A nanobody against a putative pterin-4-alpha-carbinolamine dehydratase

The target, from Stanieria cyanosphaera: MFLLSQKILKFLVAFGVTLLLFNNIKIVKANAETMLMNQTEINQQIQSLSGWTTDGKKITRTFKFKDFVDAIAFVNKLVEPAEAAGHHPDLSISYNKVTVNLTTHDAGGITQKDFDLAQQITQLAE

The starting nanobody: QVQLQESGGGLVQAGGSLRLSCAASGSLSSNFGMGWYRQAPGKQREFVAISFRTLDNVAGSVKGRFTISRDNAKNTVYLQMNSLEPEDTAVYYCNVQLQGDRYWGQGTQVTVSA

A model of the two together, with the target as the first chain:
Amino acid sequence: MFLLSQKILKFLVAFGVTLLLFNNIKIVKANAETMLMNQTEINQQIQSLSGWTTDGKKITRTFKFKDFVDAIAFVNKLVEPAEAAGHHPDLSISYNKVTVNLTTHDAGGITQKDFDLAQQITQLAE
Amino acid sequence: QVQLQESGGGLVQAGGSLRLSCAASGSLSSNFGMGWYRQAPGKQREFVAISFRTLDNVAGSVKGRFTISRDNAKNTVYLQMNSLEPEDTAVYYCNVQLQGDRYWGQGTQVTVSA
């Protein structure tokens, strides 16, 4: 009786620990995408991202177009990506220039979400 | 909650082709992005392609070689990869973006031998 209940308990504990490990891996991955990046991480990613700069709190790029028509067409291309991501840039438009700022306000700085969206935005500009 | 099933990776010689697929199931709306990121060893995660309702976006480094397409009836996105180069060697991750939620597949290895 007691030996059998210990075998069942050891199985349940081992199975429960395995489930916790899978959940912990899932939580860590989700937190990494929404966690503040340190300066080393930011510097590594900004190097691979053409034309973007950072002040440590946000990433920024100004895109220059032929005219205002092309600038607005670019801005309109950002709608679906930003809405799907639930993550929206701050935009400034000056005639043929569009300045894009990305930060994660809820996290108080730069996260992987900012870089993932910046990669998409870069390609929409060609 | 959205679940992703990736397939189609493998080993191919340079100049060859592969087709990746990713099927999404679960609670999906009509407005979501489905696409691909990739990560080579020691490198940062890199955007490859994503399909939205009215817009597709493909990274410049693979434009003309890679084509994204979508079967909305099956909630499946395809990445047709032609003229593969050794530099395309990476783990390719399916990515679904759905009104602020982001879902990642487990990844599928693509290896392009010289």
């Amino acid at each position: 009786m007691f030996l059998l209940s210990q075998k069942i308990l050891k199985f349940l504990v081992a199975f429960g620990v395995t489930l916790l490990l899978f959940n912990n891996i899932k939580i860590v991955k989700a937190n990494a995408e929404t966690m503040l990046m340190n300066q080393t991480e930011i510097n590594q990613q900004i190097q691979s991202l053409s034309g973007w700069t950072t002040d440590g709190k946000k990433i920024t790029r100004t895109f220059k177009f032929k005219d205002f028509v092309d600038a607005i067409a670019f801005v309109n291309k950002l709608v679906e990506p930003a809405e799907a991501a639930g993550h929206h840039p701050d935009l400034s438009i000056s005639y043929n220039k569009v300045t894009v700022n990305l930060t994660t306000h809820d996290a108080g700085g730069i996260t992987q979400k900012d870089f993932d969206l910046a990669q998409q935005i870069t390609q929409l500009a060609e | 909650q959205v679940q992703l099933q990736e397939s189609g990776g493998g080993l191919v010689q340079a100049g060859g082709s592969l087709r990746l697929s990713c099927a999404a199931s679960g609670s999906l709306s009509s407005n979501f992005g489905m696409g691909w990121y990739r990560q080579a060893p020691g490198k940062q995660r890199e955007f490859v392609a994503i399909s939205f309702r009215t817009l597709d976006n493909v990274a410049g480094s693979v434009k003309g070689r890679f084509t994204i397409s979508r079967d909305n009836a099956k909630n499946t996105v395809y990445l047709q990869m032609n003229s593969l180069e050794p530099e395309d060697t990476a783990v390719y991750y399916c990515n679904v973006q759905l009104q602020g939620d982001r879902y990642w597949g487990q990844g599928t290895q693509v290896t392009v031998s010289a």

The site was mostly helical, covering target residues K77 to G86 and Q112 to L124, along with Q45 and the loop residue E33. The nanobody's CDR2 lay against target E80 and P81, while its CDR3 backbone hydrogen-bonded to that of target A84. Its framework residues Y37, R45 and F47 met target D116, Q119, Q120 and Q123. Numbering is sequential along each chain, and all mutations are in the nanobody. Every structure here was predicted, and every outcome was computed from the modelled interface rather than measured.

1. G100→V in CDR3 was predicted to impair binding severely. The glycine had made a backbone hydrogen bond with target A84, whereas the valine variant could not be placed reliably. Branching close to the main chain may have strained the loop. The starting design was retained.

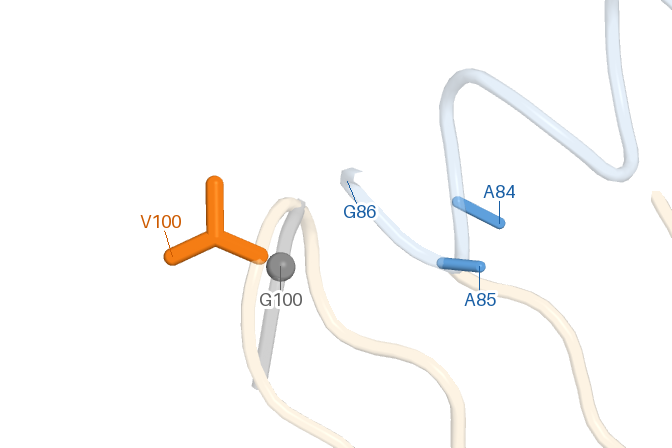
G100→V overlaid on the earlier pose near target A84, A85 and G86, with the old side chain gray, the new one orange and target residues blue. Only one of the repeated predictions is pictured each time, with dashes for its possible hydrogen bonds; the text follows the consensus of the predictions, so the two can differ.

2. N31→P in CDR1, with L98→N and Q99→K in CDR3, was expected to enhance affinity. Nanobody N31 had lacked a steady contact, but proline packed against target E83 and may also have stiffened the loop. Positions 98 and 99 kept their backbone bonds to target A84. No mutation could be credited individually, and all three were carried forward.

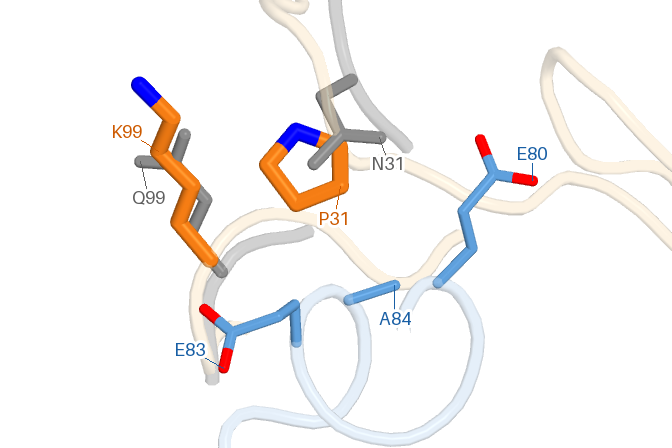
Q99→K and N31→P beside target E80, E83 and A84.

3. R53→T in CDR2 scored above the best design so far. Both residues bonded to target E80 through the backbone, so any benefit was probably indirect, perhaps a better-seated loop. Nanobody L55 gained packing against target P81 and L124, and R102 against target K113, although P31 lost its contact with target E83. The threonine was kept.

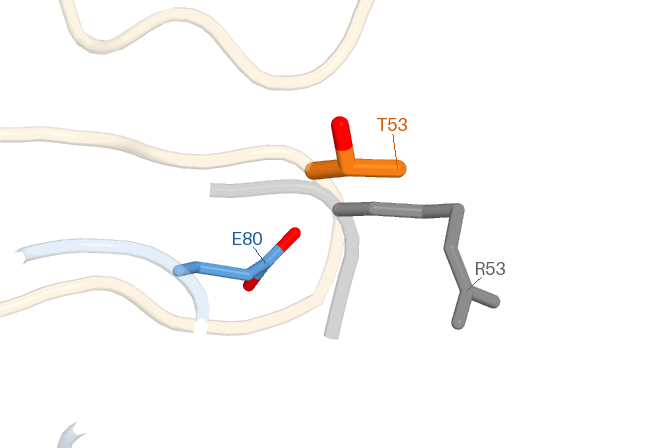
R53→T beside target E80.

4. G100→L with R102→N, both in CDR3, was predicted to improve binding. Leucine lost the glycine's bond to target A84 and found no steady contact. R102 had formed salt bridges with target E33 and D116 and packed on E33 and K113, whereas asparagine hydrogen-bonded to E33 and packed against it. These contacts did not explain the gain, but position 100 evidently did not require glycine in this setting. This became the best design so far.

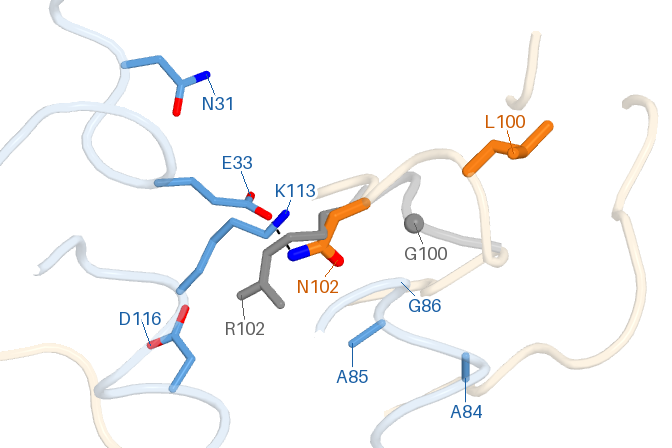
R102→N and G100→L near target E33, A84, K113 and D116.

5. T53→R, a reversion in CDR2, scored far below the best design so far. Threonine's backbone had bonded to target E80, and with arginine no dependable pose emerged. Arginine had made the same bond in earlier designs, so its cost apparently depended on the CDR3 changes adopted in variant 4. T53 stayed.

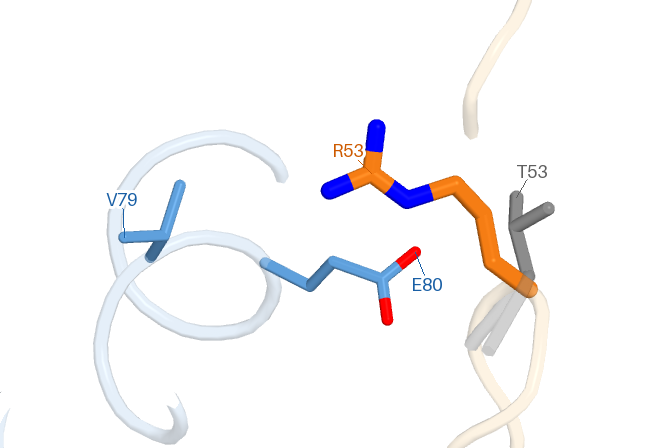
T53→R overlaid on the earlier pose beside target V79 and E80.

6. P31→E in CDR1, T53→I in CDR2 and Q97→F in CDR3 were together predicted to be strongly deleterious. In the best design so far, P31 again packed on target E83, T53 bonded to E80, and Q97 packed on A84 and A85. The variant's placement was uncertain. Glutamate may have been repelled by target E83, or phenylalanine may have crowded the alanines, but the effects could not be separated. None was kept.

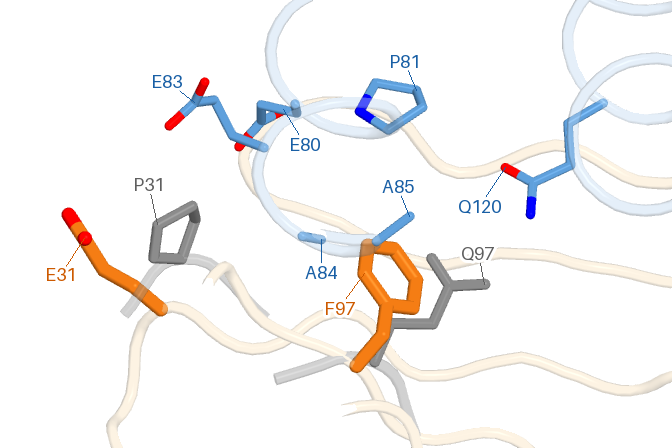
Q97→F and P31→E overlaid on the earlier pose near target E80, E83, A84 and A85.

7. G33→E in CDR1 with N102→L in CDR3 was expected to reduce affinity sharply. Nanobody G33 had only grazed target A84, while N102 had hydrogen-bonded to target E33. The model could not settle on a complex. Leucine's side chain cannot form that bond, and the new glutamate added charge near an acidic patch, so either could have been responsible. Both were discarded.

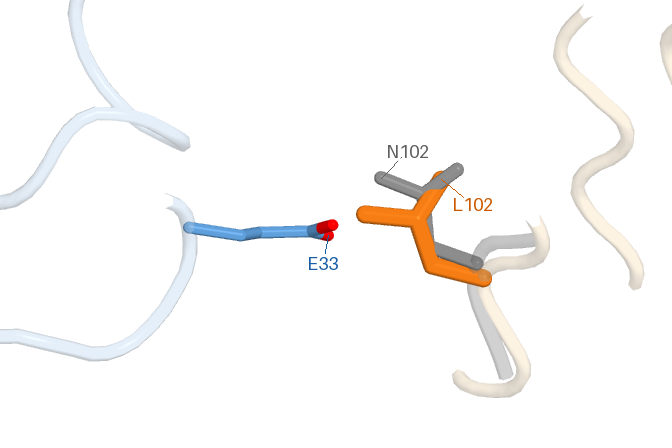
N102→L overlaid on the earlier pose beside target E33.

8. K99→G in CDR3 was far inferior by the score. Lysine had bonded to target A84 through its backbone, which glycine could in principle also do, yet no trustworthy pose was found. Glycine's flexibility may have loosened a loop that needed to hold its shape. K99 remained.

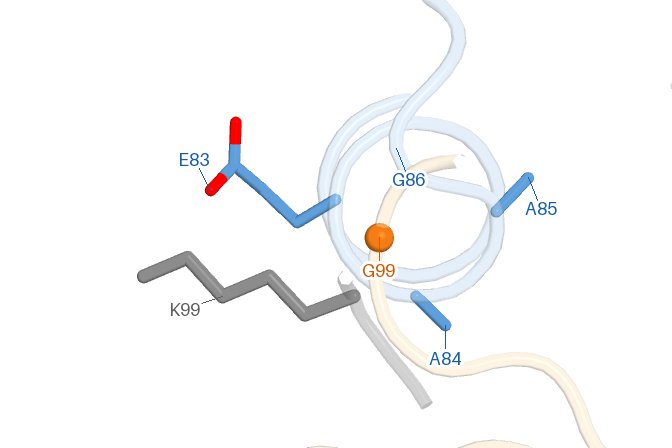
K99→G overlaid on the earlier pose near target E83, A84, A85 and G86.

9. G33→F in CDR1, with I50→L and F52→L in CDR2, was predicted to impair binding greatly. Nanobody F52 had packed across target E80, P81 and A84, while G33 and I50 only brushed A84 and Q120, respectively. The variant had no well-defined binding mode. Losing the ring at 52 or adding one at 33 could each have spoiled the fit, and the set was dropped.

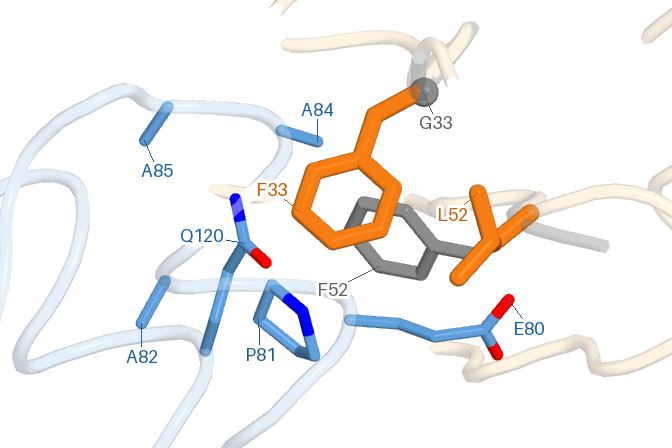
F52→L and G33→F overlaid on the earlier pose near target E80, P81, A84 and Q120.

10. I50→G, F52→I and V58→A, all in CDR2, scored well below the best design so far. Each made a hydrophobic side chain smaller, and the resulting complex was too uncertain to interpret. F52 had been a substantial contact, whereas I50 and V58 had lain only lightly against target Q120 and Q123, though they may have supported the nanobody's own structure. The variant was set aside.

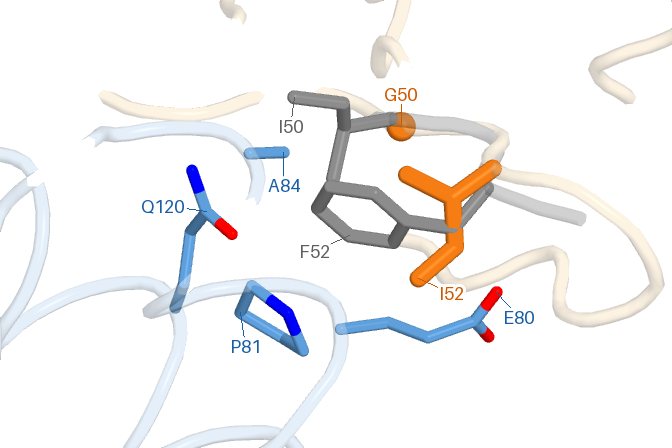
F52→I and I50→G overlaid on the earlier pose near target E80, P81, A84 and Q120.

11. T53→K in CDR2 was expected to reduce affinity markedly. A positive charge near target E80 might seem attractive, but threonine's bond had come from its backbone, and lysine yielded no reliable pose. Together with the arginine results, this suggested that a long basic side chain suited the position less well than compact threonine, which was retained.

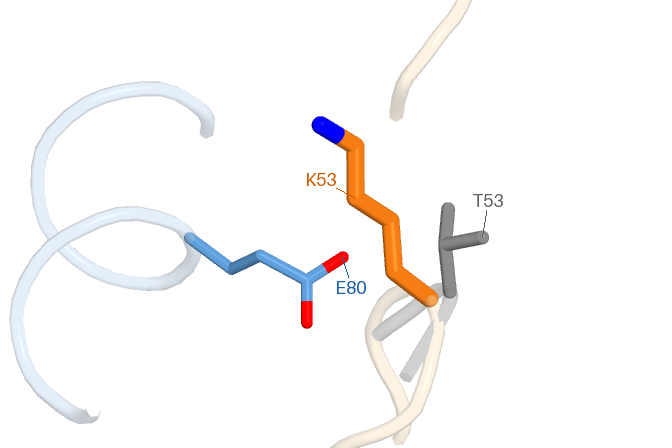
T53→K overlaid on the earlier pose beside target E80.

12. K99→Q, a reversion in CDR3, was predicted to be neutral. Glutamine preserved the backbone bond with target A84, so lysine's charge appeared dispensable. Given the glycine result, the position probably needed a side chain that maintained the loop's shape. The best design so far kept K99.

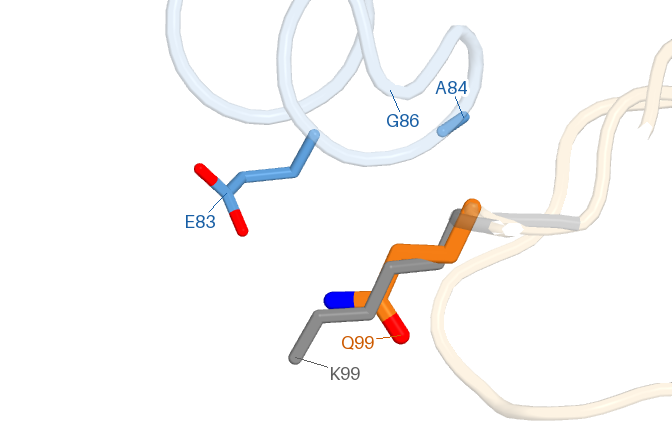
K99→Q beside target E83, A84 and G86.

13. F52→T in CDR2 was predicted to be highly deleterious. Without the ring that had covered target E80, P81 and A84, the nanobody could not be docked with any certainty. As a lone mutation, this pointed directly to F52. A small polar side chain presumably could not cover the nonpolar surface of the target's proline and alanine. F52 stayed.

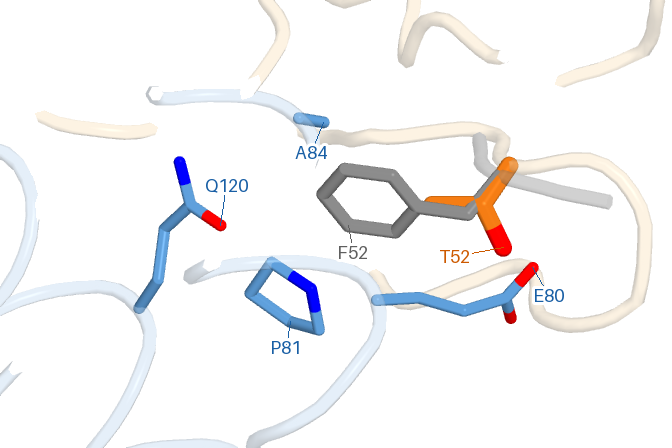
F52→T overlaid on the earlier pose near target E80, P81, A84 and Q120.

14. G33→S in CDR1 with T53→N in CDR2 was much inferior by the score. Nanobody G33 had skimmed target A84 and T53 had bonded to E80, but the variant's position was unresolved. The contacts did not explain so large a cost from such modest changes. Position 33 was never mutated alone, so its role remained unclear. Neither mutation was adopted.

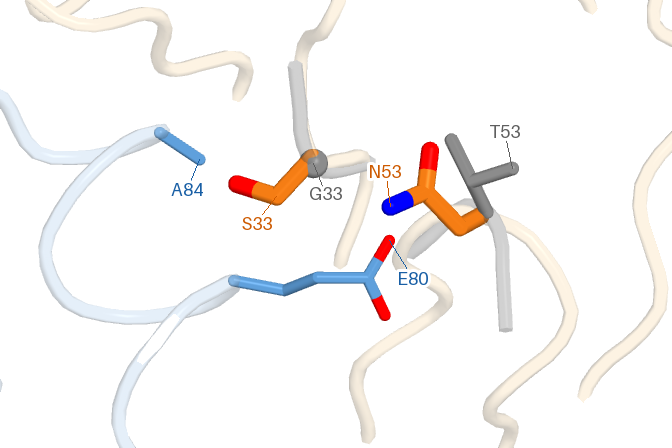
G33→S and T53→N overlaid on the earlier pose near target E80 and A84.

15. F32→Y in CDR1, with F52→I and L55→N in CDR2, was predicted to impair binding substantially. Position 32 remained a marginal contact with target A84, and isoleucine still packed on E80, P81 and A84. L55 had packed on target K77 and L124 and bonded to E80 through its backbone, whereas asparagine hardly reached E80. The pose moved, breaking the backbone bonds from nanobody T53 to target E80 and from K99 to A84. Losing leucine's hydrophobic packing was a plausible cause, though not an isolated one. The variant was not kept.

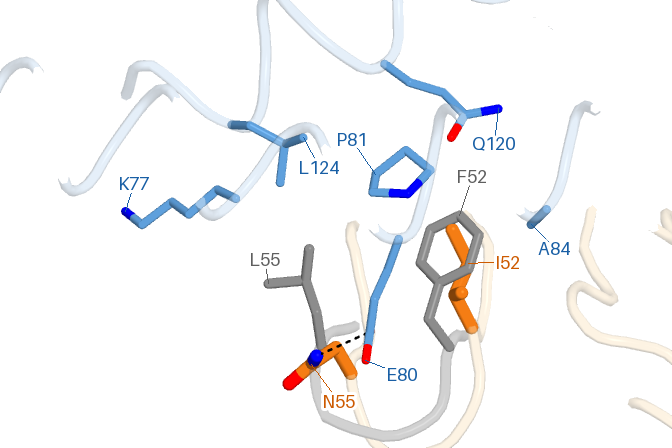
F52→I and L55→N near target K77, E80, P81, A84 and L124.

16. Q97→R in CDR3 scored far below the best design so far. Glutamine had packed on target A84 and A85, whereas arginine formed salt bridges with target E33 and D116. Meanwhile, nanobody Y37 lost its packing and hydrogen bond with D116, and R45 lost its backbone bond to target Q119. The new charge pairs seem to have come at the expense of more valuable framework contacts, and Q97 was retained.

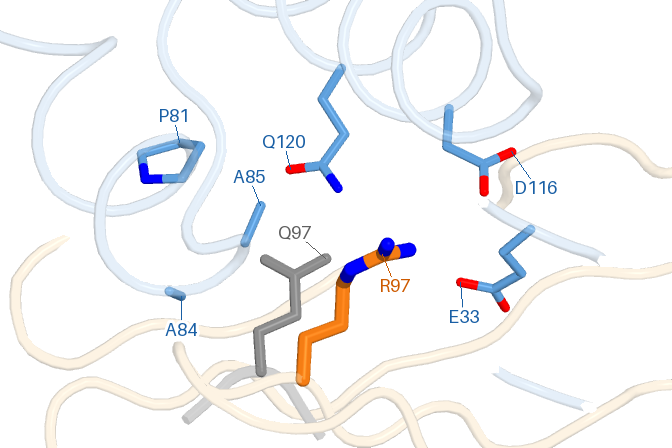
Q97→R near target E33, A84, A85 and D116.

The best design overall was variant 4, carrying N31→P, R53→T, L98→N, Q99→K, G100→L and R102→N. Its interface was modelled with confidence, and it was predicted to bind far better than the starting nanobody.

Its sequence: QVQLQESGGGLVQAGGSLRLSCAASGSLSSPFGMGWYRQAPGKQREFVAISFTTLDNVAGSVKGRFTISRDNAKNTVYLQMNSLEPEDTAVYYCNVQNKLDNYWGQGTQVTVSA

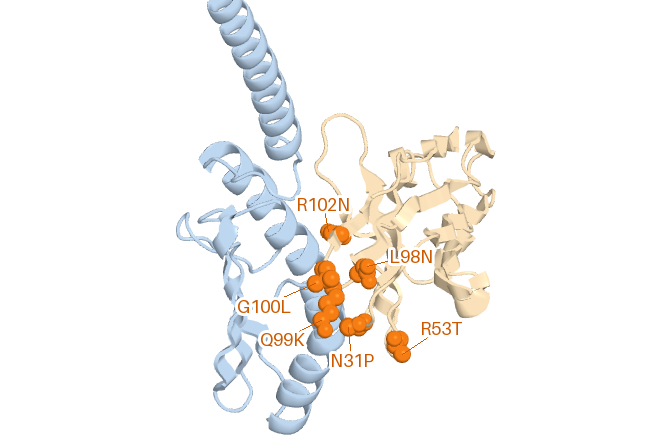
The whole final complex, with the target pale blue, the nanobody pale orange and the side chains that differ from the start as orange spheres.

The predictions favored a binder that covered target E80, P81 and A84 with a large nonpolar side chain, best supplied by F52, and reached target K77 and L124 with a hydrophobic residue such as L55. Backbone bonds ran from nanobody positions 53 to 55 to target E80, and from 98 and 99 to A84. Threonine was preferred at 53, while either lysine or glutamine served at 99. Neutral Q97 suited target A84 and A85, and polar N102 met target E33. The unmutated framework residues Y37, R45 and F47 held the target helix from D116 to Q123.

The predictions disfavored a small polar residue at nanobody position 52, long basic residues at 53, glycine at 99 and, in the starting design, valine at 100. Replacing nanobody G33 was also suspect, though only tested in combination. Despite the acidic site, added positive charge was no dependable route to better predicted binding, particularly at 97, where new salt bridges came with the loss of framework contacts.